# Fitting a minibinder to a β-strand of an Oscillatoriales reductase

An exposed β-strand poses a particular chemical problem. Its backbone can hydrogen-bond to a partner, but it can also hydrogen-bond to water, so a binder has to repay the cost of displacing that water while fitting the side chains nearby. Here the strand lay among loops and a helix, in a patch of aromatic, aliphatic and charged groups. The target was a putative 3-oxoacyl-(acyl-carrier-protein) reductase from Oscillatoriales, and its partner was a 78-residue minibinder.

Target sequence: MKDNLLVILGVQGALGSAISCREDLNADIFGIDLPQATCLENLSYYLACDFSNRSQIRATIDTLPVFNYKKVIFVSCIGKFGDETFNSSSFEEDSLYENIQVNLVGIAHFMIAAIKRCLTQNIPTRVIIVGSAAAYVGSRDIAYGIAKAGLNGLVLSLSKSLASQNSVIIGVNPGIFESTMSQGVSSERQSQAIETTHIKRKGRLEEIANFVTYVAFDAPDYLTGSILNINGGQYT

Starting binder sequence: MVSLEEAEREVDEIIAAIEARDPGIEFVINAVLLIKTGKVRFTIKLLDDLEKNKKEAREIVRELAESSDEVEIKAPSR

Folding the sequences together gives this model.
């Protein structure tokens, strides 16, 4: 058993799996995603949790083996697109609430409760929230844009609260990069997003995963409360 | 090794069995796959602290769970 526990929300996604499949991590890995798991081999634990479901989030928090470790690192890679709000034929009100719940409120609920549980035994935490450039430039999927902007607020507020607790939180906001989500975007929309970057290309999955891993394990605590953009110059 | 789908089906059966015996029992259940051992740990969190509900939940899980890991029954924190 290693000294560190790495808890990855959205572990089956492109970024989450790129992080968990690294063989050089000094941590046991607890993966959390939906029931359809495709790659478990580098994980120590797997638990299915639907972040639209508050009761599942509560149960997941109680199940984490955080007391067996000297330090817990949380990485959220959750991101779920819905439809473009004004390009749909109807306004699906329930979809708005569900998307904000999954992409924002569920993550906040999990992180607050999981960190408080670690602190009951004085176990320090490090929290990385992977957001999006949509936090600053917006999204045609309005619920997604709201949620990603709200994650910046989570970083700032938790950093203030954690400062005296030997714990840190850092946000990482990628621009467009090679992922399952970007594969679902039309080639016209992908070309438009690439044109807004200075570097004129998508981020590679590896460079984003390597950066998040560095922030999770090695970046200085003095970064707490920072929201780091890694977007090829998509906005300045 | 127990698949995640198989573990989730067992969870659904446990939920149905508890609700059939006593629909007044309020609880949350999940299953953690312990990848290195290939076993499943079921955790049931009761929303009350009644001993009869703890006993019933344990009995049902023993009857239905085919995984070799233990069941953890938790009461609400104070």
């Amino acid at each position: 058993m290693k000294d560190n526990l790495l808890v990855i929300l959205g572990v089956q996604g492109a970024l989450g799996s790129a992080i968990s499949c690294r063989e050089d991590l000094n941590a046991d890995i607890f993966g959390i995603d939906l029931p359809q798991a495709t790659c478990l081999e580098n994980l120590s634990y797997y638990l299915a949790c639907d972040f639209s479901n508050r009761s599942q989030i509560r149960a997941t928090i109680d199940t984490l083996p955080v007391f067996n470790y000297k330090k817990v690192i949380f990485v959220s890679c959750i991101g779920k697109f819905g439809d473009e709000t004004f390009n749909s034929s109807s306004f699906e009100e329930d979809s708005l609430y569900e998307n904000i719940q999954v992409n924002l409120v569920g993550i906040a609920h999990f992180m607050i409760a999981a960190i408080k549980r670690c602190l009951t035994q004085n176990i320090p935490t490090r929290v990385i929230i992977v957001g999006s450039a949509a936090a600053y430039v917006g999204s045609r999927d309005i619920a997604y844009g709201i949620a990603k902007a709200g994650l910046n607020g989570l970083v700032l507020s938790l950093s203030k609260s954690l400062a005296s607790q030997n714990s840190v939180i850092i946000g990482v906001n990628p621009g467009i990069f090679e992922s399952t989500m970007s594969q679902g975007v039309s080639s016209e929309r992908q070309s438009q997003a690439i044109e807004t970057t200075h570097i004129k290309r998508k981020g590679r999955l590896e460079e984003i995963a390597n950066f998040v891993t560095y922030v999770a394990f090695d970046a200085p605590d003095y970064l707490t409360g920072s929201i780091l953009n890694i977007n090829g110059g998509q906005y300045t | 090794m127990v698949s995640l789908e198989e573990a989730e089906r067992e969870v659904d059966e446990i939920i149905a069995a508890i609700e059939a015996r006593d629909p007044g029992i309020e609880f949350v259940i999940n299953a953690v796959l312990l990848i290195k051992t290939g076993k499943v740990r079921f955790t049931i969190k009761l929303l009350d602290d009644l001993e009869k509900n703890k006993k019933e939940a344990r009995e049902i899980v023993r009857e239905l769970a085919e995984s070799s890991d233990e069941v953890e029954i938790k009461a609400p924190s104070r």

All structures and binding outcomes described here were computed, and none was measured.

In the starting model, the binder's first strand ran alongside the target's, with backbone hydrogen bonds from binder L33 to target Y46 and from binder I35 to target S44. Binder V32 rested against target F30, Y45 and L47. Salt bridges joined binder K36 to target D28 and binder K45 to target D62. Each design was made from the best one so far, called the current lead, and compared with it.

## V28T

The calculations indicated that V28T favored complex formation with the target. In the binder's first strand, V28 had leaned on the target's helical residues S55 and A59, whereas threonine made no persistent contact. The contacts therefore did not explain the gain. Threonine keeps the β-branched shape that suits a strand while replacing a methyl with a hydroxyl, which may have suited a partly wet position. This design became the current lead.

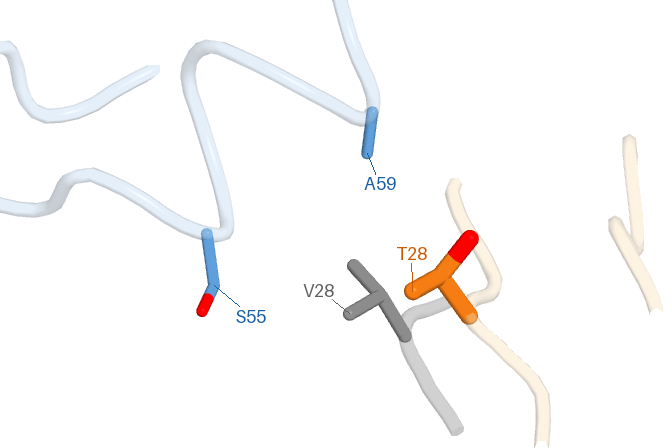
Binder V28T beside target S55 and A59, with the old side chain in gray, the new one in orange and target residues in blue. In every panel, a dashed line is a polar contact in that particular model; the discussion ignores those that don't recur across predictions.

## I35T

The computed verdict on I35T was a probable loss in affinity. In the loop after the binder's first strand, I35 had nestled among target L40, L43, S44 and Y45. With threonine there, the binder could not be placed reliably on the target. A smaller, more polar side chain presumably filled this largely greasy patch poorly. Isoleucine was retained.

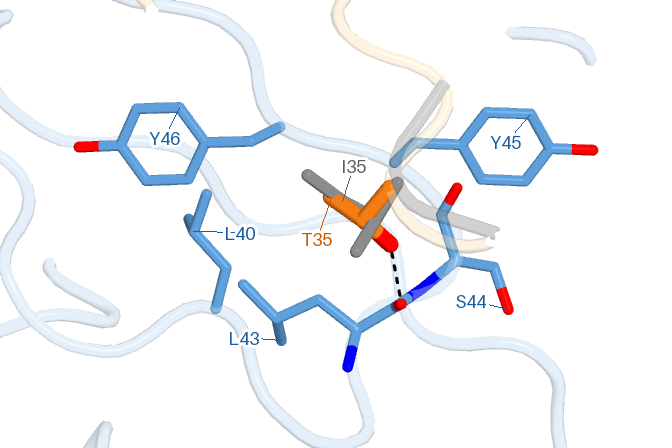
Binder I35T with target L40, L43, S44, Y45 and Y46.

## L4P

The L4P change was predicted to help binding greatly. Near the start of the binder's first helix, leucine had touched target P35, A37 and Y46. Proline kept those partners and also reached target L40, while neighboring binder E5 gained contact with target P35 and Q36.

Proline disrupts the middle of a helix but is often comfortable in its first turn, and its ring sits well against aromatic side chains. Both the rigidity and the compact shape may have helped. L4P joined the current lead.

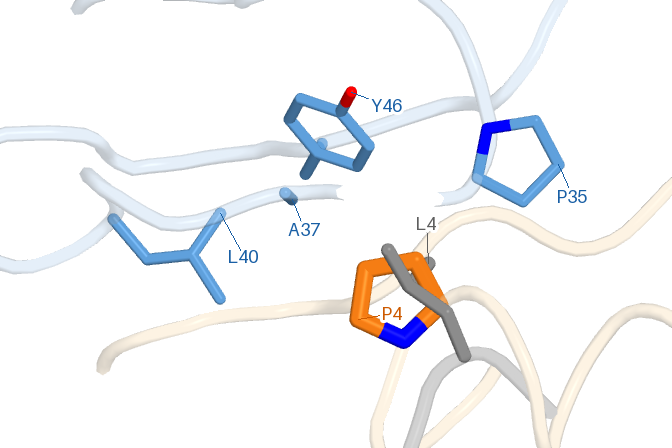
Binder L4P with target P35, A37, L40 and Y46.

## A31R

With A31R installed, the design was expected to be a far inferior binder. A31, in the binder's first strand, had only grazed target Y46 and L47, and the arginine variant gave no trustworthy model of the complex. Light contact need not mean spare room: a long, charged side chain may have crowded the paired strands. Alanine stayed.

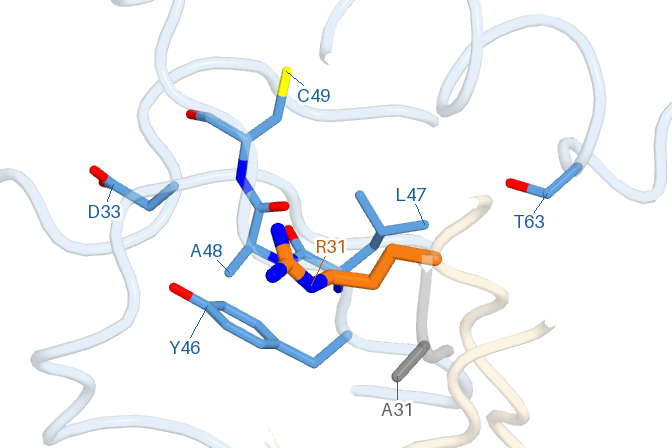
Binder A31R, laid onto the earlier design's pose, with target D33, Y46, L47, A48, C49 and T63.

## E5N/L33Q

The E5N/L33Q variant was predicted to bind much less strongly. Binder E5, in the first helix, had lain against target P35 and Q36. Binder L33, in the first strand, had both packed against target Y46 and hydrogen-bonded to its backbone. No dependable bound arrangement emerged for the variant.

Glutamine can make the same backbone bond as leucine, so the loss of nonpolar cover for the tyrosine was one plausible cause. The shorter asparagine could also have contributed, and the effects could not be separated. Neither mutation was kept.

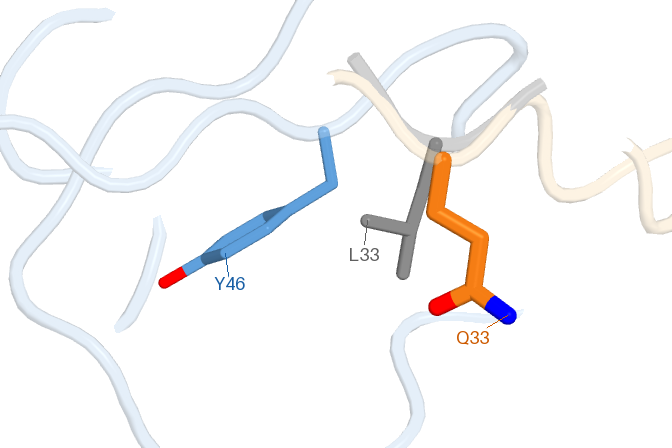
Binder L33Q beside target Y46.

## P4K

The main point about P4K was that it sharply weakened the modelled interaction. Binder P4 had fitted against target P35, A37, L40 and Y46, but with lysine the binder's position became uncertain. A flexible, charged chain was probably a poor substitute for a compact ring on this mostly nonpolar surface. The current lead kept proline.

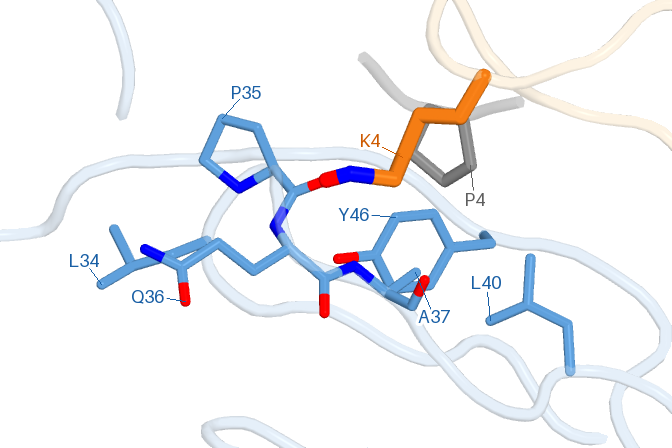
Binder P4K with target L34, P35, Q36, A37, L40 and Y46.

## V32L/K45F

By calculation, V32L/K45F favored formation of the complex. In the binder's first strand, L32 preserved valine's contacts with target F30, Y45 and L47 and extended to T63. In the second strand, F45 gave up lysine's salt bridge to target D62 and instead lay against A59 and D62.

The surroundings adjusted too. Binder T28 met target A59, and binder S77 formed hydrogen bonds to target D62, while binder N30 and T43 stopped packing against target T63. Added nonpolar burial may have outweighed a salt bridge that had to compete with water, although neither mutation could be credited alone. Both entered the current lead.

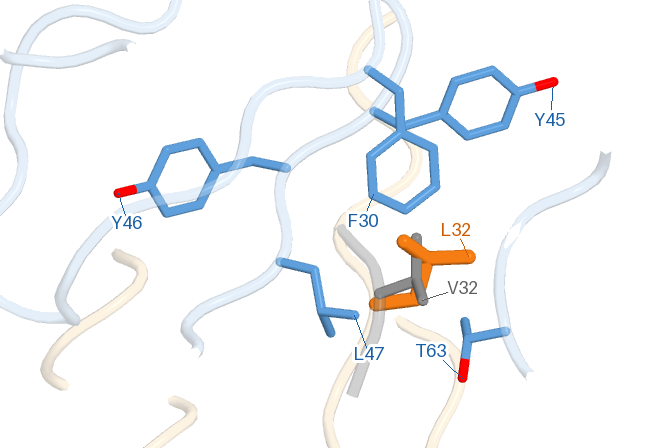
Binder V32L with target F30, Y45, Y46, L47 and T63.

## E8L

For E8L, the prediction was a large loss in affinity. E8, in the binder's first helix, had touched target P35, and the leucine variant could not be positioned with confidence. Leucine might seem a natural partner for proline, so that contact offered little explanation. Perhaps the position needed a polar tip facing water. The mutation was dropped.

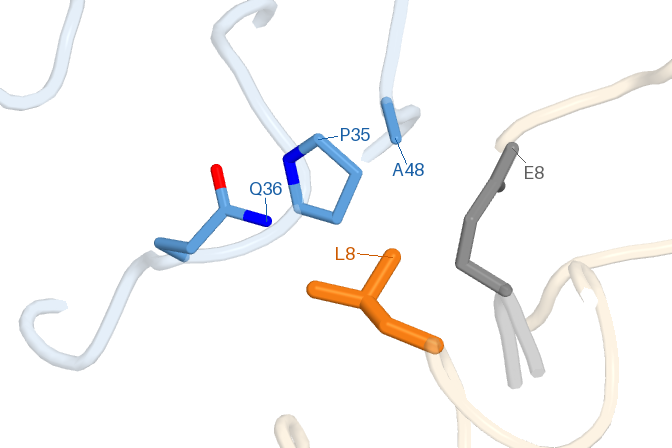
Binder E8L, laid onto the earlier design's pose, with target P35, Q36 and A48.

## M1G/E8Q/E10K

The M1G/E8Q/E10K change helped predicted binding. Binder position 1, at the N-terminus, and position 10, in the first helix, had no lasting target contact before or after. Q8 rested on target P35 as glutamate had. Elsewhere, binder T28 lost touch with target A59, and the backbone of binder S77 lost its hydrogen bond to target D62.

These contacts did not account for the improvement. E8Q and E10K made the binder less negative, which might have helped near the target's acidic groups, and glutamine kept position 8 polar where leucine had not. No mutation's share was isolated, and all three were carried forward.

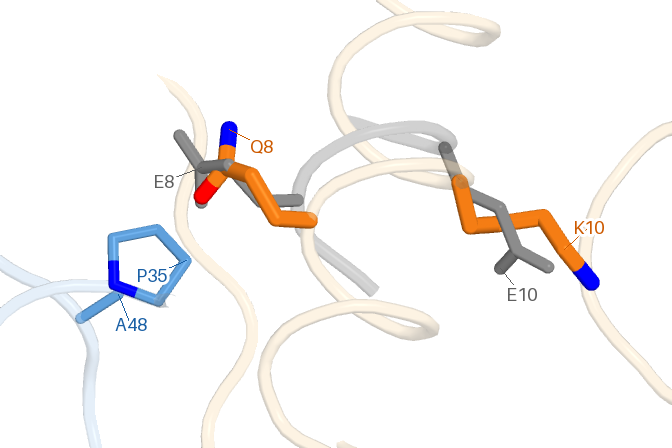
Binder E8Q and E10K, shown with target P35 and A48.

## E5Q

With E5Q installed, the design was computed to be a roughly equivalent binder. In the current lead, binder E5 made a backbone hydrogen bond with target P35 and touched Q36. Glutamine lay against both residues without that bond. The negative charge at this helix position appeared dispensable, but removing it offered no clear advantage, so E5 remained.

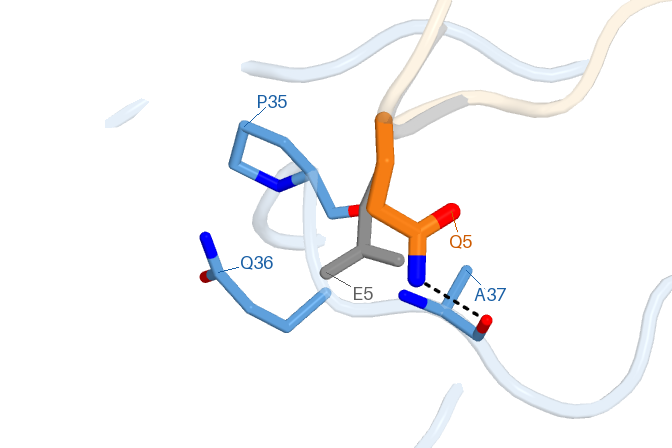
Binder E5Q with target P35, Q36 and A37.

## E5Q/I35L

The E5Q/I35L variant was expected to bind about as strongly as the current lead. Binder Q5 again traded the backbone bond with target P35 for packing, and this time it hydrogen-bonded to the backbone of target A37. In the binder's loop, L35 reproduced isoleucine's contacts with target L40, L43, S44 and Y45, including the backbone bond, although binder K36 lost its hydrogen bond to S44.

Set beside I35T, this suggested that nonpolar bulk mattered more at binder position 35 than the exact branching. The current lead was unchanged.

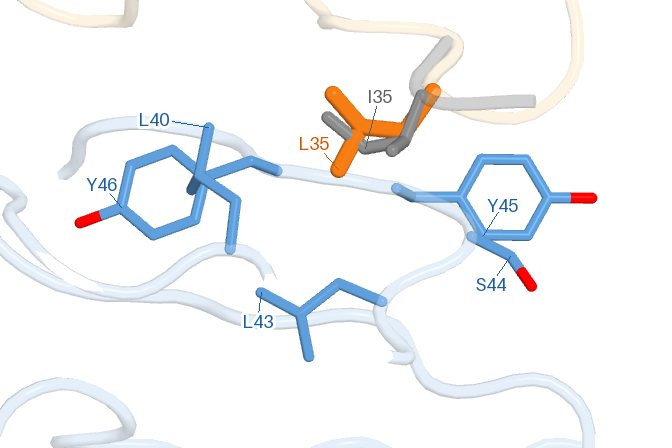
Binder I35L with target L40, L43, S44, Y45 and Y46.

## E5Q/I35L/L64I

The thing to know about E5Q/I35L/L64I was that it left the predicted interaction essentially as it was. Binder Q5 and L35 made the same contacts as in the preceding design, and the bond from binder K36 to target S44 was again absent. Position 64, in the binder's second helix, did not steadily engage the target as either leucine or isoleucine, consistent with a conservative swap having little effect. None of these mutations was adopted.

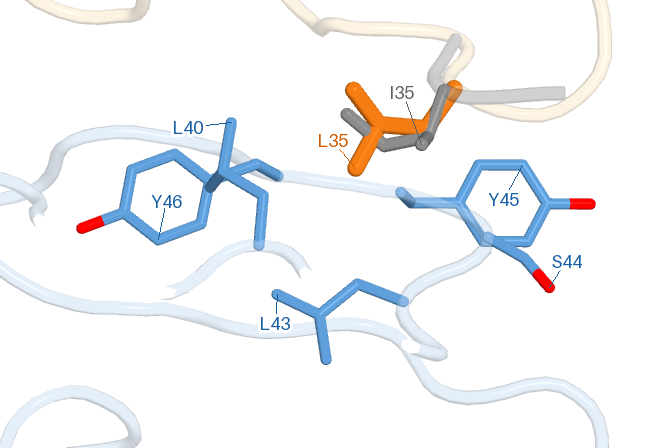
Binder I35L in the E5Q/I35L/L64I design, with target L40, L43, S44, Y45 and Y46.

## D22Y/P76N

The calculations indicated that D22Y/P76N disfavored complex formation. Both positions lay in binder loops and had no regular target partner. Y22 acquired none, and N76 merely brushed target R58, so the contacts left the loss unexplained. Aspartate and proline often help shape turns, and replacing either could have loosened the binder. Both original residues stayed.

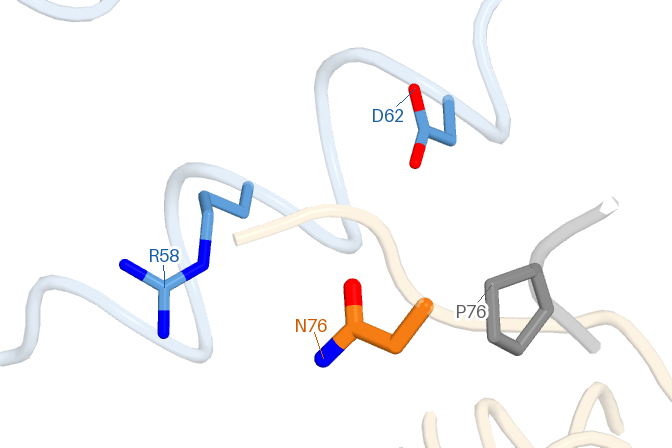
Binder P76N near target R58 and D62, with the old binder laid onto the new pose.

## P4V/E5V/L32M

The modelled result for P4V/E5V/L32M was a probable loss in affinity. In the binder's first helix, V4 retained proline's partners, target P35, A37, L40 and Y46, but V5 lost the backbone bond to target P35 and the contact with Q36. In the first strand, M32 met target F30, Y45, L47 and T63 just as leucine had.

Adjacent β-branched valines may have unsettled the start of the helix, and flexible methionine may have cost more to hold in place. The loss could not be assigned to any one mutation, and the design was set aside.

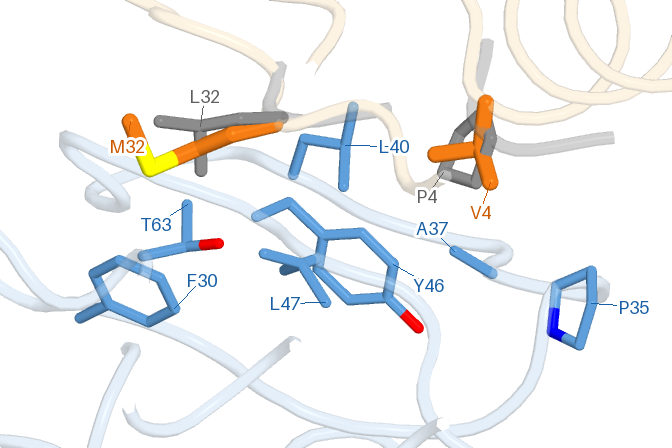
Binder L32M and P4V with target F30, P35, A37, L40, Y46, L47 and T63.

## K54R

The K54R change was about neutral for predicted binding. It preserved a positive charge in the binder's second helix, where neither side chain held a target contact. The backbone of binder S77 regained its hydrogen bond to target D62, showing that an extra bond in a model need not bring an advantage. Lysine was kept.

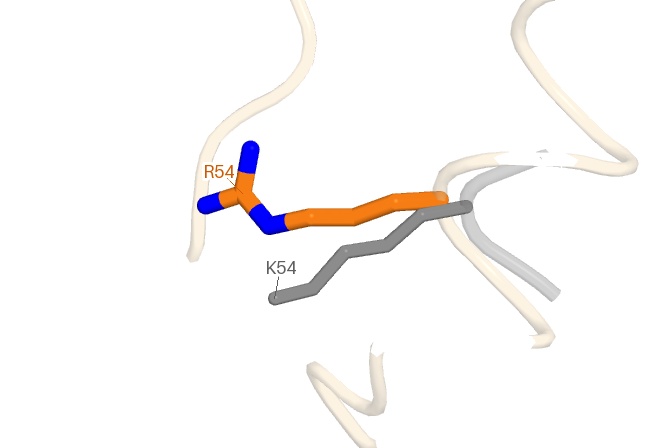
Binder K54R, with no target residue close enough to be drawn.

## I35P

With I35P installed, the design was predicted to be an inferior binder. Proline in this binder loop still touched target L40, L43 and Y45, but it lost both the packing and the backbone hydrogen bond with target S44. The salt bridge from binder K36 to target D28 also disappeared.

Proline has no backbone NH to donate and restricts the chain's geometry, which probably disturbed the end of the strand pairing. The ring that suited binder position 4 thus seemed ill matched to this one, and isoleucine remained.

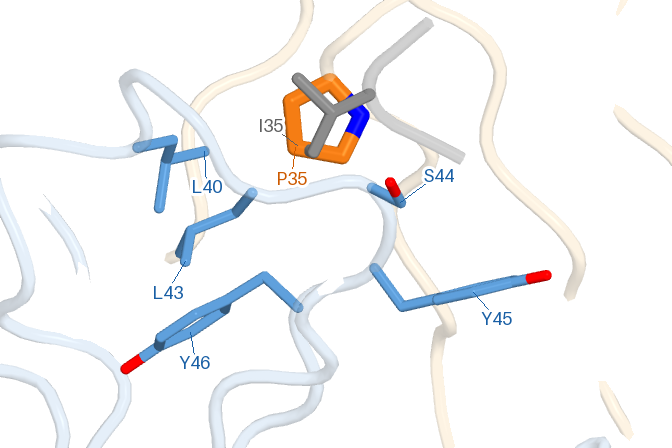
Binder I35P with target L40, L43, S44, Y45 and Y46.

## The resulting design: M1G/L4P/E8Q/E10K/V28T/V32L/K45F

The best design overall was the lead established by M1G/E8Q/E10K, which also carried V28T, L4P and V32L/K45F. Its interface was modelled with confidence, and it was predicted to bind far better than the starting design.

Final binder sequence: GVSPEEAQRKVDEIIAAIEARDPGIEFTINALLLIKTGKVRFTIFLLDDLEKNKKEAREIVRELAESSDEVEIKAPSR

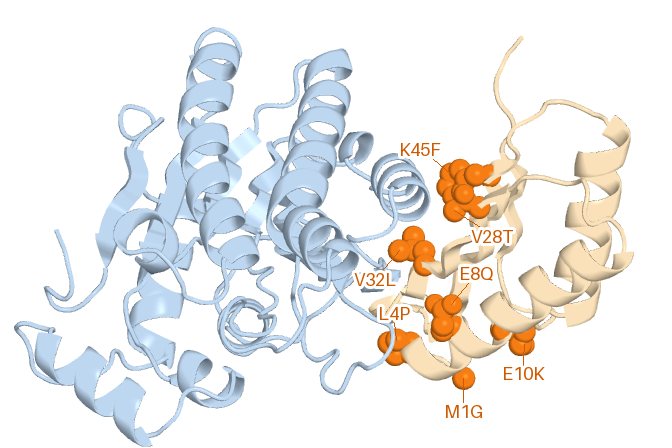
The whole final complex, with the target in pale blue, the binder in pale orange and side chains that differ from the start as orange spheres.

## What this target wants from a binder

The predictions favored a paired strand with nonpolar side chains around it. Binder L33 and I35 supplied the backbone bonds to target Y46 and S44. Binder position 35 did best with a bulky aliphatic residue, either isoleucine or leucine, while binder L34 covered target Y45 and binder K36 paired with target D28. Leucine at binder position 32, against target F30, Y45, L47 and T63, was favored together with phenylalanine at binder position 45, against target A59 and D62. Polar binder residues T28 and N30 met the target's helix at S55 and T63.

In the binder's first helix, the models strongly preferred proline at position 4, facing target P35, A37, L40 and Y46. Glutamate or glutamine was accommodated at binder positions 5 and 8.

The predictions argued against lysine at binder position 4, leucine at 8, arginine in place of the small alanine at 31, and threonine or proline at 35. E5N/L33Q, D22Y/P76N and P4V/E5V/L32M were disfavored as combinations, with their individual effects unresolved.